Client: The target is a DUF5329 domain-containing protein from Pseudomonadota, with this sequence: MRRVVAVLSSCCALAQAAPPPAPVQAEIDALLAGLQASGCEFQRNGRWHAGAEAVAHLQKKRDYLENRDAIRSTEDFIGLAASESSMSSQPYRVRCAGAEPVDSRAWLLQRLQELRRKKP

The binder is a nanobody, numbered sequentially along its chain, and starts as: QVQLQESGGGLVQAGGSLRLSCAASGSINSALGVGWYRQAPGKQRELVAHSGSSGYTNYADSVKGRFTISRDNAKNTVYLQMNSLKPEDTAVYYCNAGYVSDSGTIYEYWGQGTQVTVSS

A model of the two together, with the target as the first chain:
């Protein structure tokens, strides 16, 4: 292929990136599944989204960051992908029925603590 | 569309320092992440350093403690300070910026690269 294809890195750029440890991947999966199942809404860039849309968005950011080996812990995922919009720098927010909206970082960290307490 | 141009490469003695710059034609403040990669002859391109939207950073193990990624959002410029250089750091260094659209599509841009050669 042309020399430029070797540096394009579009489809093959990070095929060699190592995935995060399996326990970290499982925790992130559980947090995302919990968000989708919660019935809560997720705010980004001034708009509220249902859990499924929020999870889809966060998963695309997760995939990008994992391909850069940037997620080594569940807390890295929360901080890098799920705390604020890269476009606006505004915090993501979570709104659940009967409660005031809270920052997504705080909401997810609390869910992570609950998840870790349930381990035998 | 964002164009990236690296500069600051060159020949340096082992133990020396270089500072690479990457000038972007568009906002890096709105990027999902910016980073530096390198490719030595006959090897695959590898991540060197990544800076996420919250200023979070990640480094390849081989460069931790020696290299520092930083950025100046007002100048749309990404830097890589490279200290304590070793012959194995010899490579072409590429700048990368990744973005996420409102619909969740990831797109990214690459520079053309700058050569760094470390002599023993």

Where does it sit?

Consultant: Along the target's helical stretch carrying Lys61, Tyr64 and Arg68, extending to Arg44, Leu80 and the loop from Glu84 to Met87. All three CDRs and part of the framework contribute. These structures and effects are computed, and nothing about binding has been measured.

Client: What does S54T/G98R do to the binder?

Consultant: The predicted effect is strongly negative. In the parent sequence, CDR2's Ser54 hydrogen bonds to target Glu84, and CDR3's Gly98 just grazes target Tyr64. The variant has no reliable pose. Arginine may be too large for a glycine's space, but the substitutions cannot be separated.

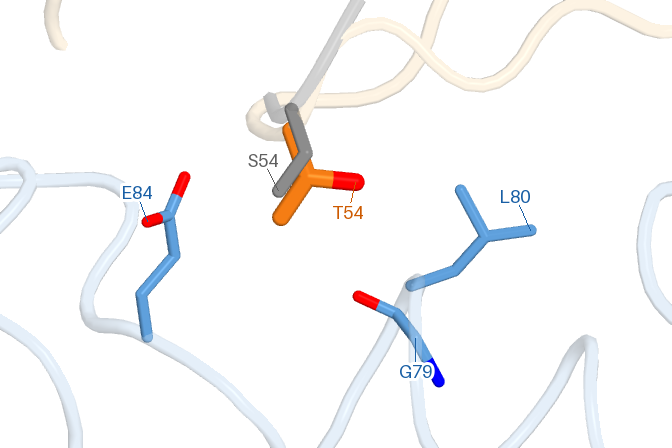
S54T overlaid on the earlier pose near target Leu80 and Glu84, with the old side chain gray, the new one orange and target residues blue. These views use one predicted model apiece and draw its polar contacts as dashes; the text follows the consensus of the predictions, so the two can differ.

Client: And I106Y, in CDR3?

Consultant: It has a large negative predicted effect. Ile106 rests against target Tyr64, whereas with tyrosine no convincing complex forms. The spot may be too tight for an aromatic ring.

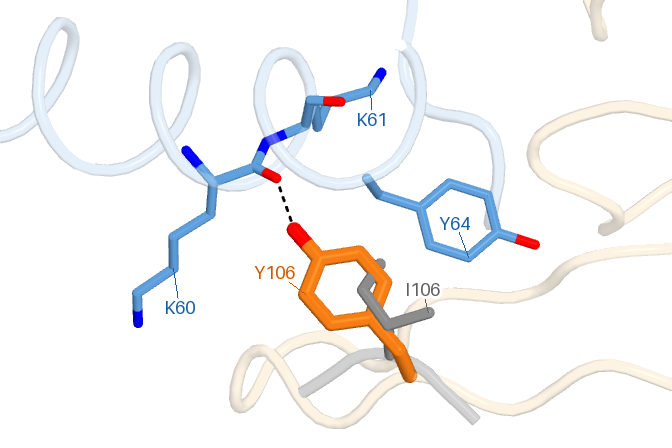
I106Y beside target Lys60, Lys61 and Tyr64.

Client: What about L32F, in CDR1?

Consultant: The predicted effect is positive, and this becomes the parent sequence. Leucine lies against target Lys61 and Tyr64; phenylalanine keeps those contacts and reaches Leu65, probably filling the nonpolar surface better. Hydrogen bonds also appear, including binder Ser30 to target Ser86 and binder Ser53 to target Glu84.

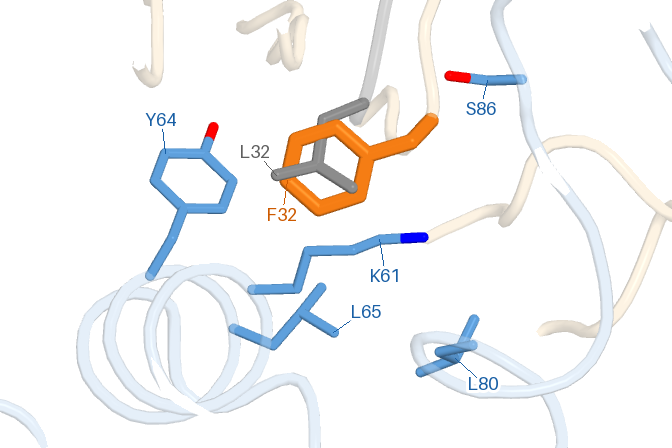
L32F among target Lys61, Tyr64 and Leu65.

Client: How does I106L compare?

Consultant: Its predicted effect is negative. Leucine keeps the contact with target Tyr64 and adds Lys60, but binder Ser30 and Tyr59 lose their backbone hydrogen bonds to the target. Considering the tyrosine result too, isoleucine's compact, branched shape seems to matter beyond hydrophobicity.

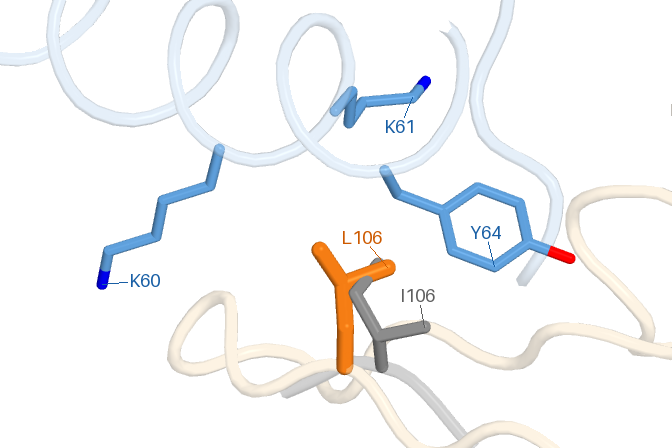
I106L beside target Lys60, Lys61 and Tyr64.

Client: Take S30Y/Y56E/N96S/I106L.

Consultant: Together they have a strongly negative predicted effect, leaving no dependable pose. In the parent sequence, binder Ser30 bonds to target Ser86, Asn96 bonds to target Tyr64, and Tyr56 lies on target Asp76 and Leu80. Glutamate at 56 could repel Asp76, though I106L is already unfavorable alone.

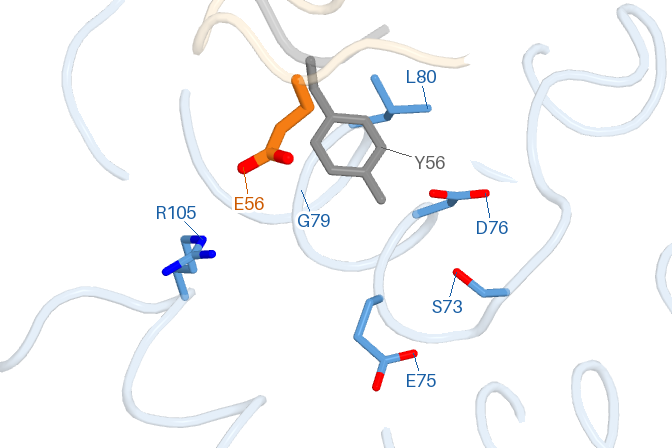
Y56E near target Glu75, Asp76 and Leu80.

Client: What happens with N96K, at the base of CDR3?

Consultant: The predicted effect is negative, and large. Lysine still hydrogen bonds to target Tyr64, as asparagine does, while binder Ser53 loses its packing on target Ser86. A positive charge near target Arg68 may be unwelcome, but the contacts do not account for so large a drop.

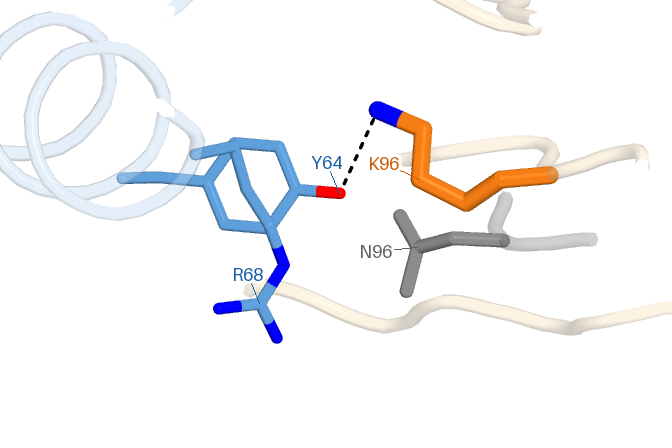
N96K with target Tyr64 and Arg68.

Client: And G52T, in CDR2?

Consultant: The predicted effect is neutral, so the parent sequence stays. Threonine packs against target Leu80, which glycine only brushes. Binder Phe32 gains target Ser86, Ser30 loses its bond there, and the framework contacts with target Arg68 rearrange. Gains and losses appear to cancel.

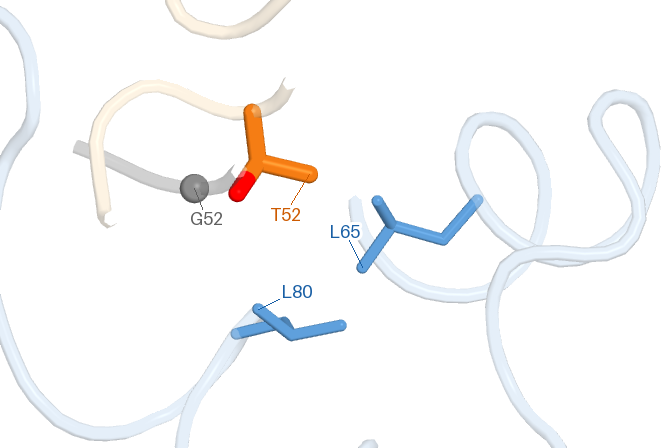
G52T near target Leu65 and Leu80.

Client: How does F32L/Y56F/V100P/S103N fare?

Consultant: Here the predicted effect is strongly negative. Leu32 gives up target Leu65, and Phe56 lacks the hydroxyl and loses tyrosine's bonding to target Asp76. In CDR3, Pro100 touches target Ser86 where valine touched Lys61. Asn103 gains a backbone bond to target Lys60, but binder Asp102 loses its hold on target Arg44. Undoing L32F probably explains part of the loss.

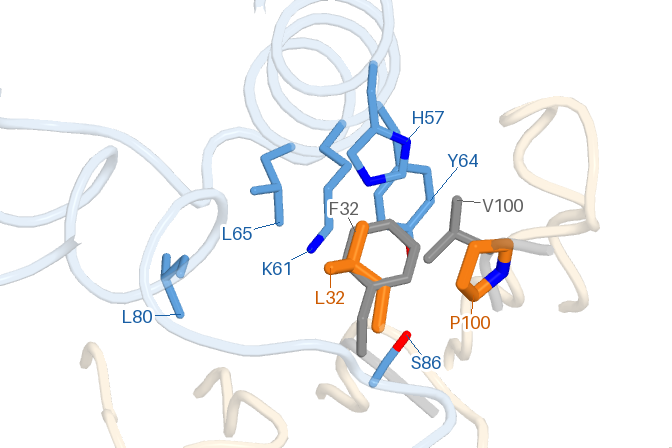
F32L and V100P near target Lys61, Tyr64, Leu65 and Ser86.

Client: What about Y59D/S101T?

Consultant: This pair has a positive predicted effect and is carried forward. Binder position 59 keeps its backbone bond to target Arg72, and Thr101, like serine, only skims target His57 and Met87. Binder Ile106 gains target Lys60, while binder Asp61 loses a salt bridge to Arg72. These contacts offer no clear explanation.

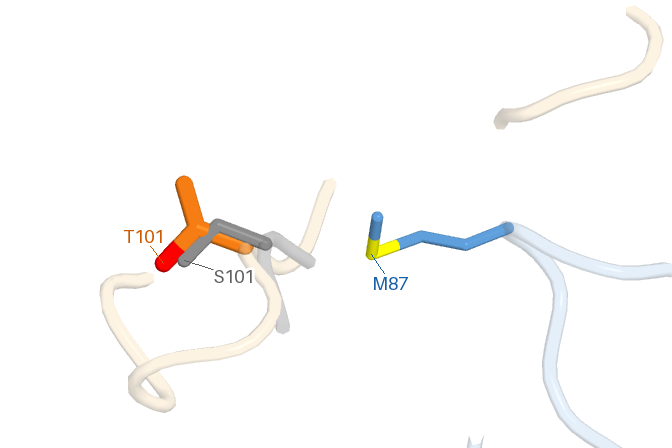
S101T near target Met87.

Client: And G52T/S53F/G55I/D59Y, all in CDR2?

Consultant: Positive is the predicted effect, making this the parent sequence. The pose shifts, and Thr52 lies against target Leu65 and Leu80. Phe53 trades serine's hydrogen bond to target Glu84 for packing across Leu80, Glu84 and Ser86. Neither Ile55 nor the restored Tyr59 keeps a lasting target contact. Broader coverage around Leu80 is a plausible reason, but G52T alone was neutral earlier, and no variant isolates Phe53.

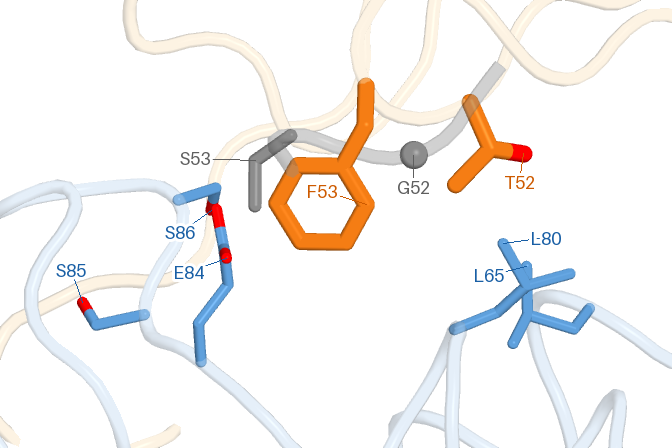
S53F and G52T with target Leu65, Leu80, Glu84 and Ser86.

Client: What does V100P/D102G/S103N/G104D do in CDR3?

Consultant: The predicted effect is heavily negative, with no trustworthy pose. Of the original residues, Asp102 does most at the interface, bonding to target Arg44 and Asn45 and lying against Met87; the others make only glancing contact. Removing its side chain while rearranging proline and glycine may reshape the loop.

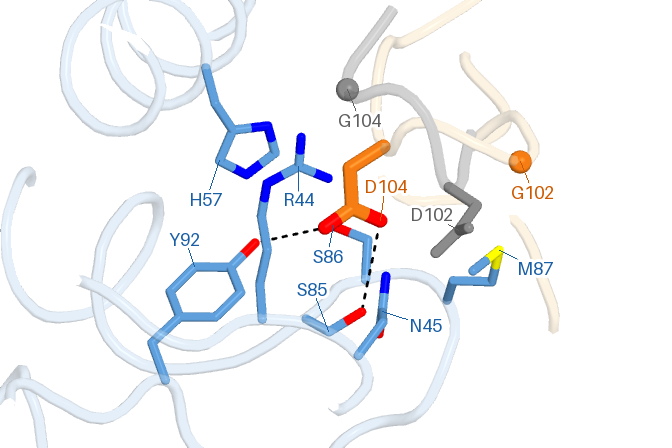
G104D and D102G near target Arg44, Asn45, His57 and Met87.

Client: Consider F32L/H50I/F53R/D102I.

Consultant: A large negative effect is predicted. Leu32 loses target Leu65 and Ser86. Ile50 touches target Ala70 in place of histidine's Tyr64 and Arg68. Arg53 leaves target Leu80 to bond with Ser86 and Ser89. Ile102 keeps the backbone bond to target Arg44 but loses the bond to Asn45. The new polar contacts apparently cannot make up for these losses.

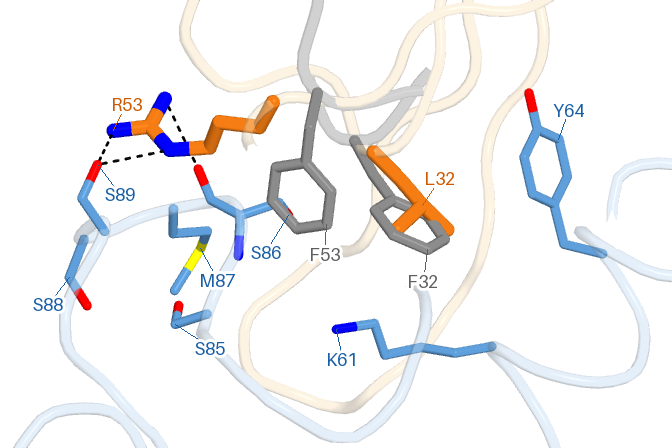
F53R and F32L with target Lys61, Tyr64, Ser86 and Ser89.

Client: What of F32D/D102Y/S103Y/G104T?

Consultant: The predicted effect is very negative, and no credible pose emerges. Aspartate replaces the ring covering target Tyr64 and Leu65, where burying a charge would be costly. Larger CDR3 side chains might also crowd target Arg44. Either could contribute.

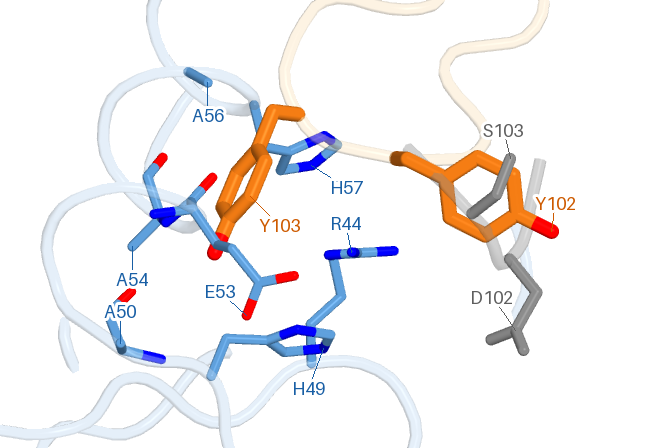
D102Y and S103Y overlaid on the earlier pose near target Arg44, Glu53 and His57.

Client: And T105Q/E108W?

Consultant: They give a strongly negative predicted effect and an unresolved pose. Binder Thr105 hardly meets target Lys60, whereas Glu108 packs against target Tyr64 and forms a salt bridge with Arg68. Tryptophan removes that charge and adds bulk, making it the likelier cause, though this remains an inference.

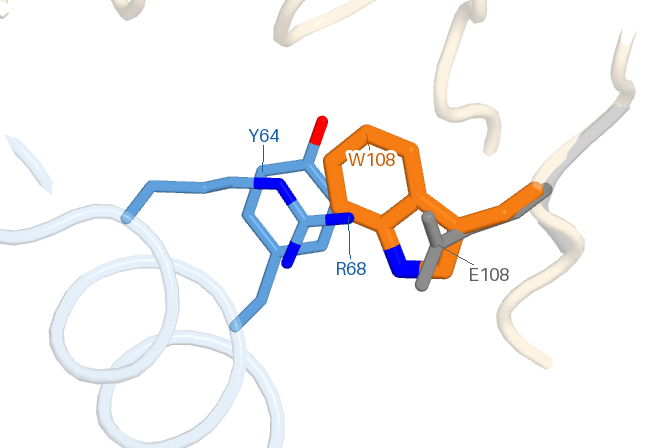
E108W overlaid on the earlier pose beside target Tyr64 and Arg68.

Client: How about N29S/V34I, in CDR1?

Consultant: The predicted effect is negligible, and the parent sequence is retained. Asn29 only brushes target Ser86, and serine makes no persistent contact. Neither valine nor isoleucine at 34 engages the target, which probably explains the tolerance.

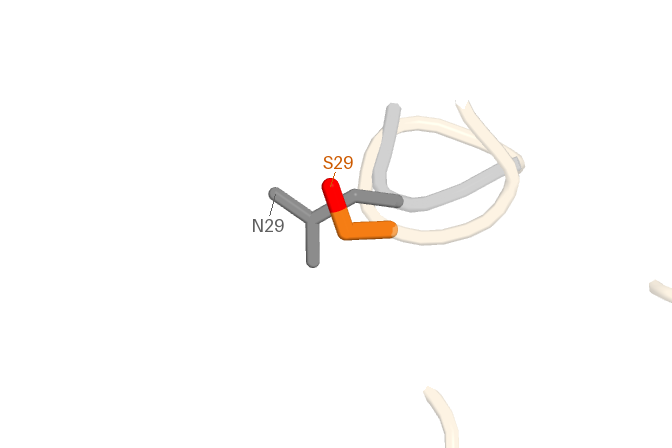
N29S, with no target residue close enough to be drawn.

Client: What follows from G33W/H50I/F53H/G104Y?

Consultant: The predicted effect is sharply negative. The pose shifts, with Trp33 occupying target Lys61, Tyr64 and Leu65, while binder Phe32 loses the latter two. Ile50 leaves target Tyr64 and Arg68, and His53 moves from target Leu80 to Ser89. Tyr104 adds contacts with target Arg44 and His57. The tryptophan seems to displace useful packing, although its effect is not isolated.

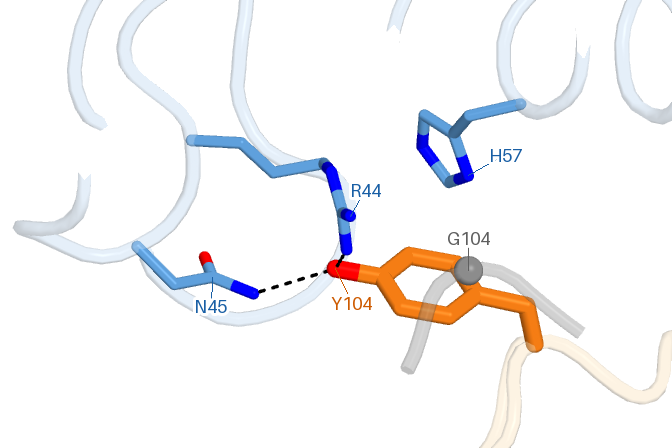
G104Y with target Arg44, Asn45 and His57.

Client: And S30G/N58D/D102N/G104D?

Consultant: For this variant the predicted effect is strongly negative. Position 30 has little target contact either way, Asn102 preserves aspartate's contacts, and Asp104 gains a salt bridge to target Arg44. However, Asp58 loses asparagine's bond to the target Arg68 backbone and sits near target Asp69. That repulsion is a plausible cause, as is lost flexibility at binder position 104.

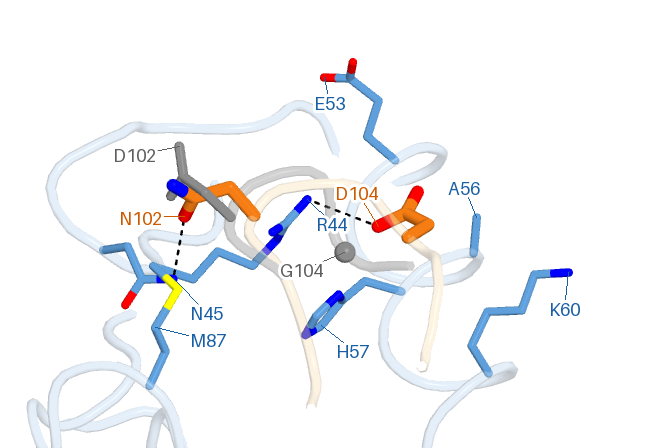
D102N and G104D near target Arg44, Asn45, His57 and Met87.

Client: Which design comes out best overall?

Consultant: The one carrying L32F/G52T/S53F/G55I/S101T. Its predicted improvement over the start is large, and its modelled interface is confident. The sequence is: QVQLQESGGGLVQAGGSLRLSCAASGSINSAFGVGWYRQAPGKQRELVAHSTFSIYTNYADSVKGRFTISRDNAKNTVYLQMNSLKPEDTAVYYCNAGYVTDSGTIYEYWGQGTQVTVSS

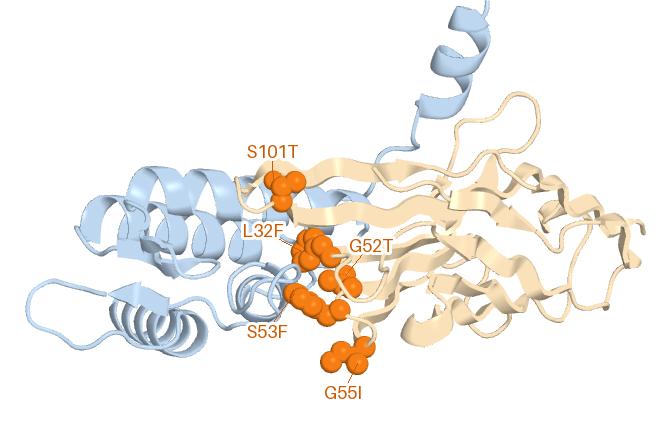
The final complex, with the target pale blue, the binder pale orange and side chains differing from the start as orange spheres.

Client: So what does this target want from a binder?

Consultant: The predictions favor nonpolar coverage of target Tyr64, Leu65 and Leu80. The clearest evidence is for phenylalanine at binder position 32 and isoleucine at 106, where leucine and tyrosine both do worse. Thr52, Phe53 and Tyr56 cover target Leu80, though their separate benefits are unproven.

Around that patch, the favored design surrounds target Arg68 with binder Tyr37, Leu47, His50, a neutral Asn58 and an acidic Glu108. Binder Asp102 holds target Arg44, Asn45 and Met87, while framework Gln44 and Arg45 meet target Leu14 and Ala15.

The predictions argue against lysine at binder position 96. Less certainly, because these changes come in combinations, they disfavor charge at 32, acids at 56 or 58, bulk at 33, 98 or 108, and extensive rewriting of the CDR3 tip. A new hydrogen bond or salt bridge does not ensure better predicted binding, especially when established contacts are lost.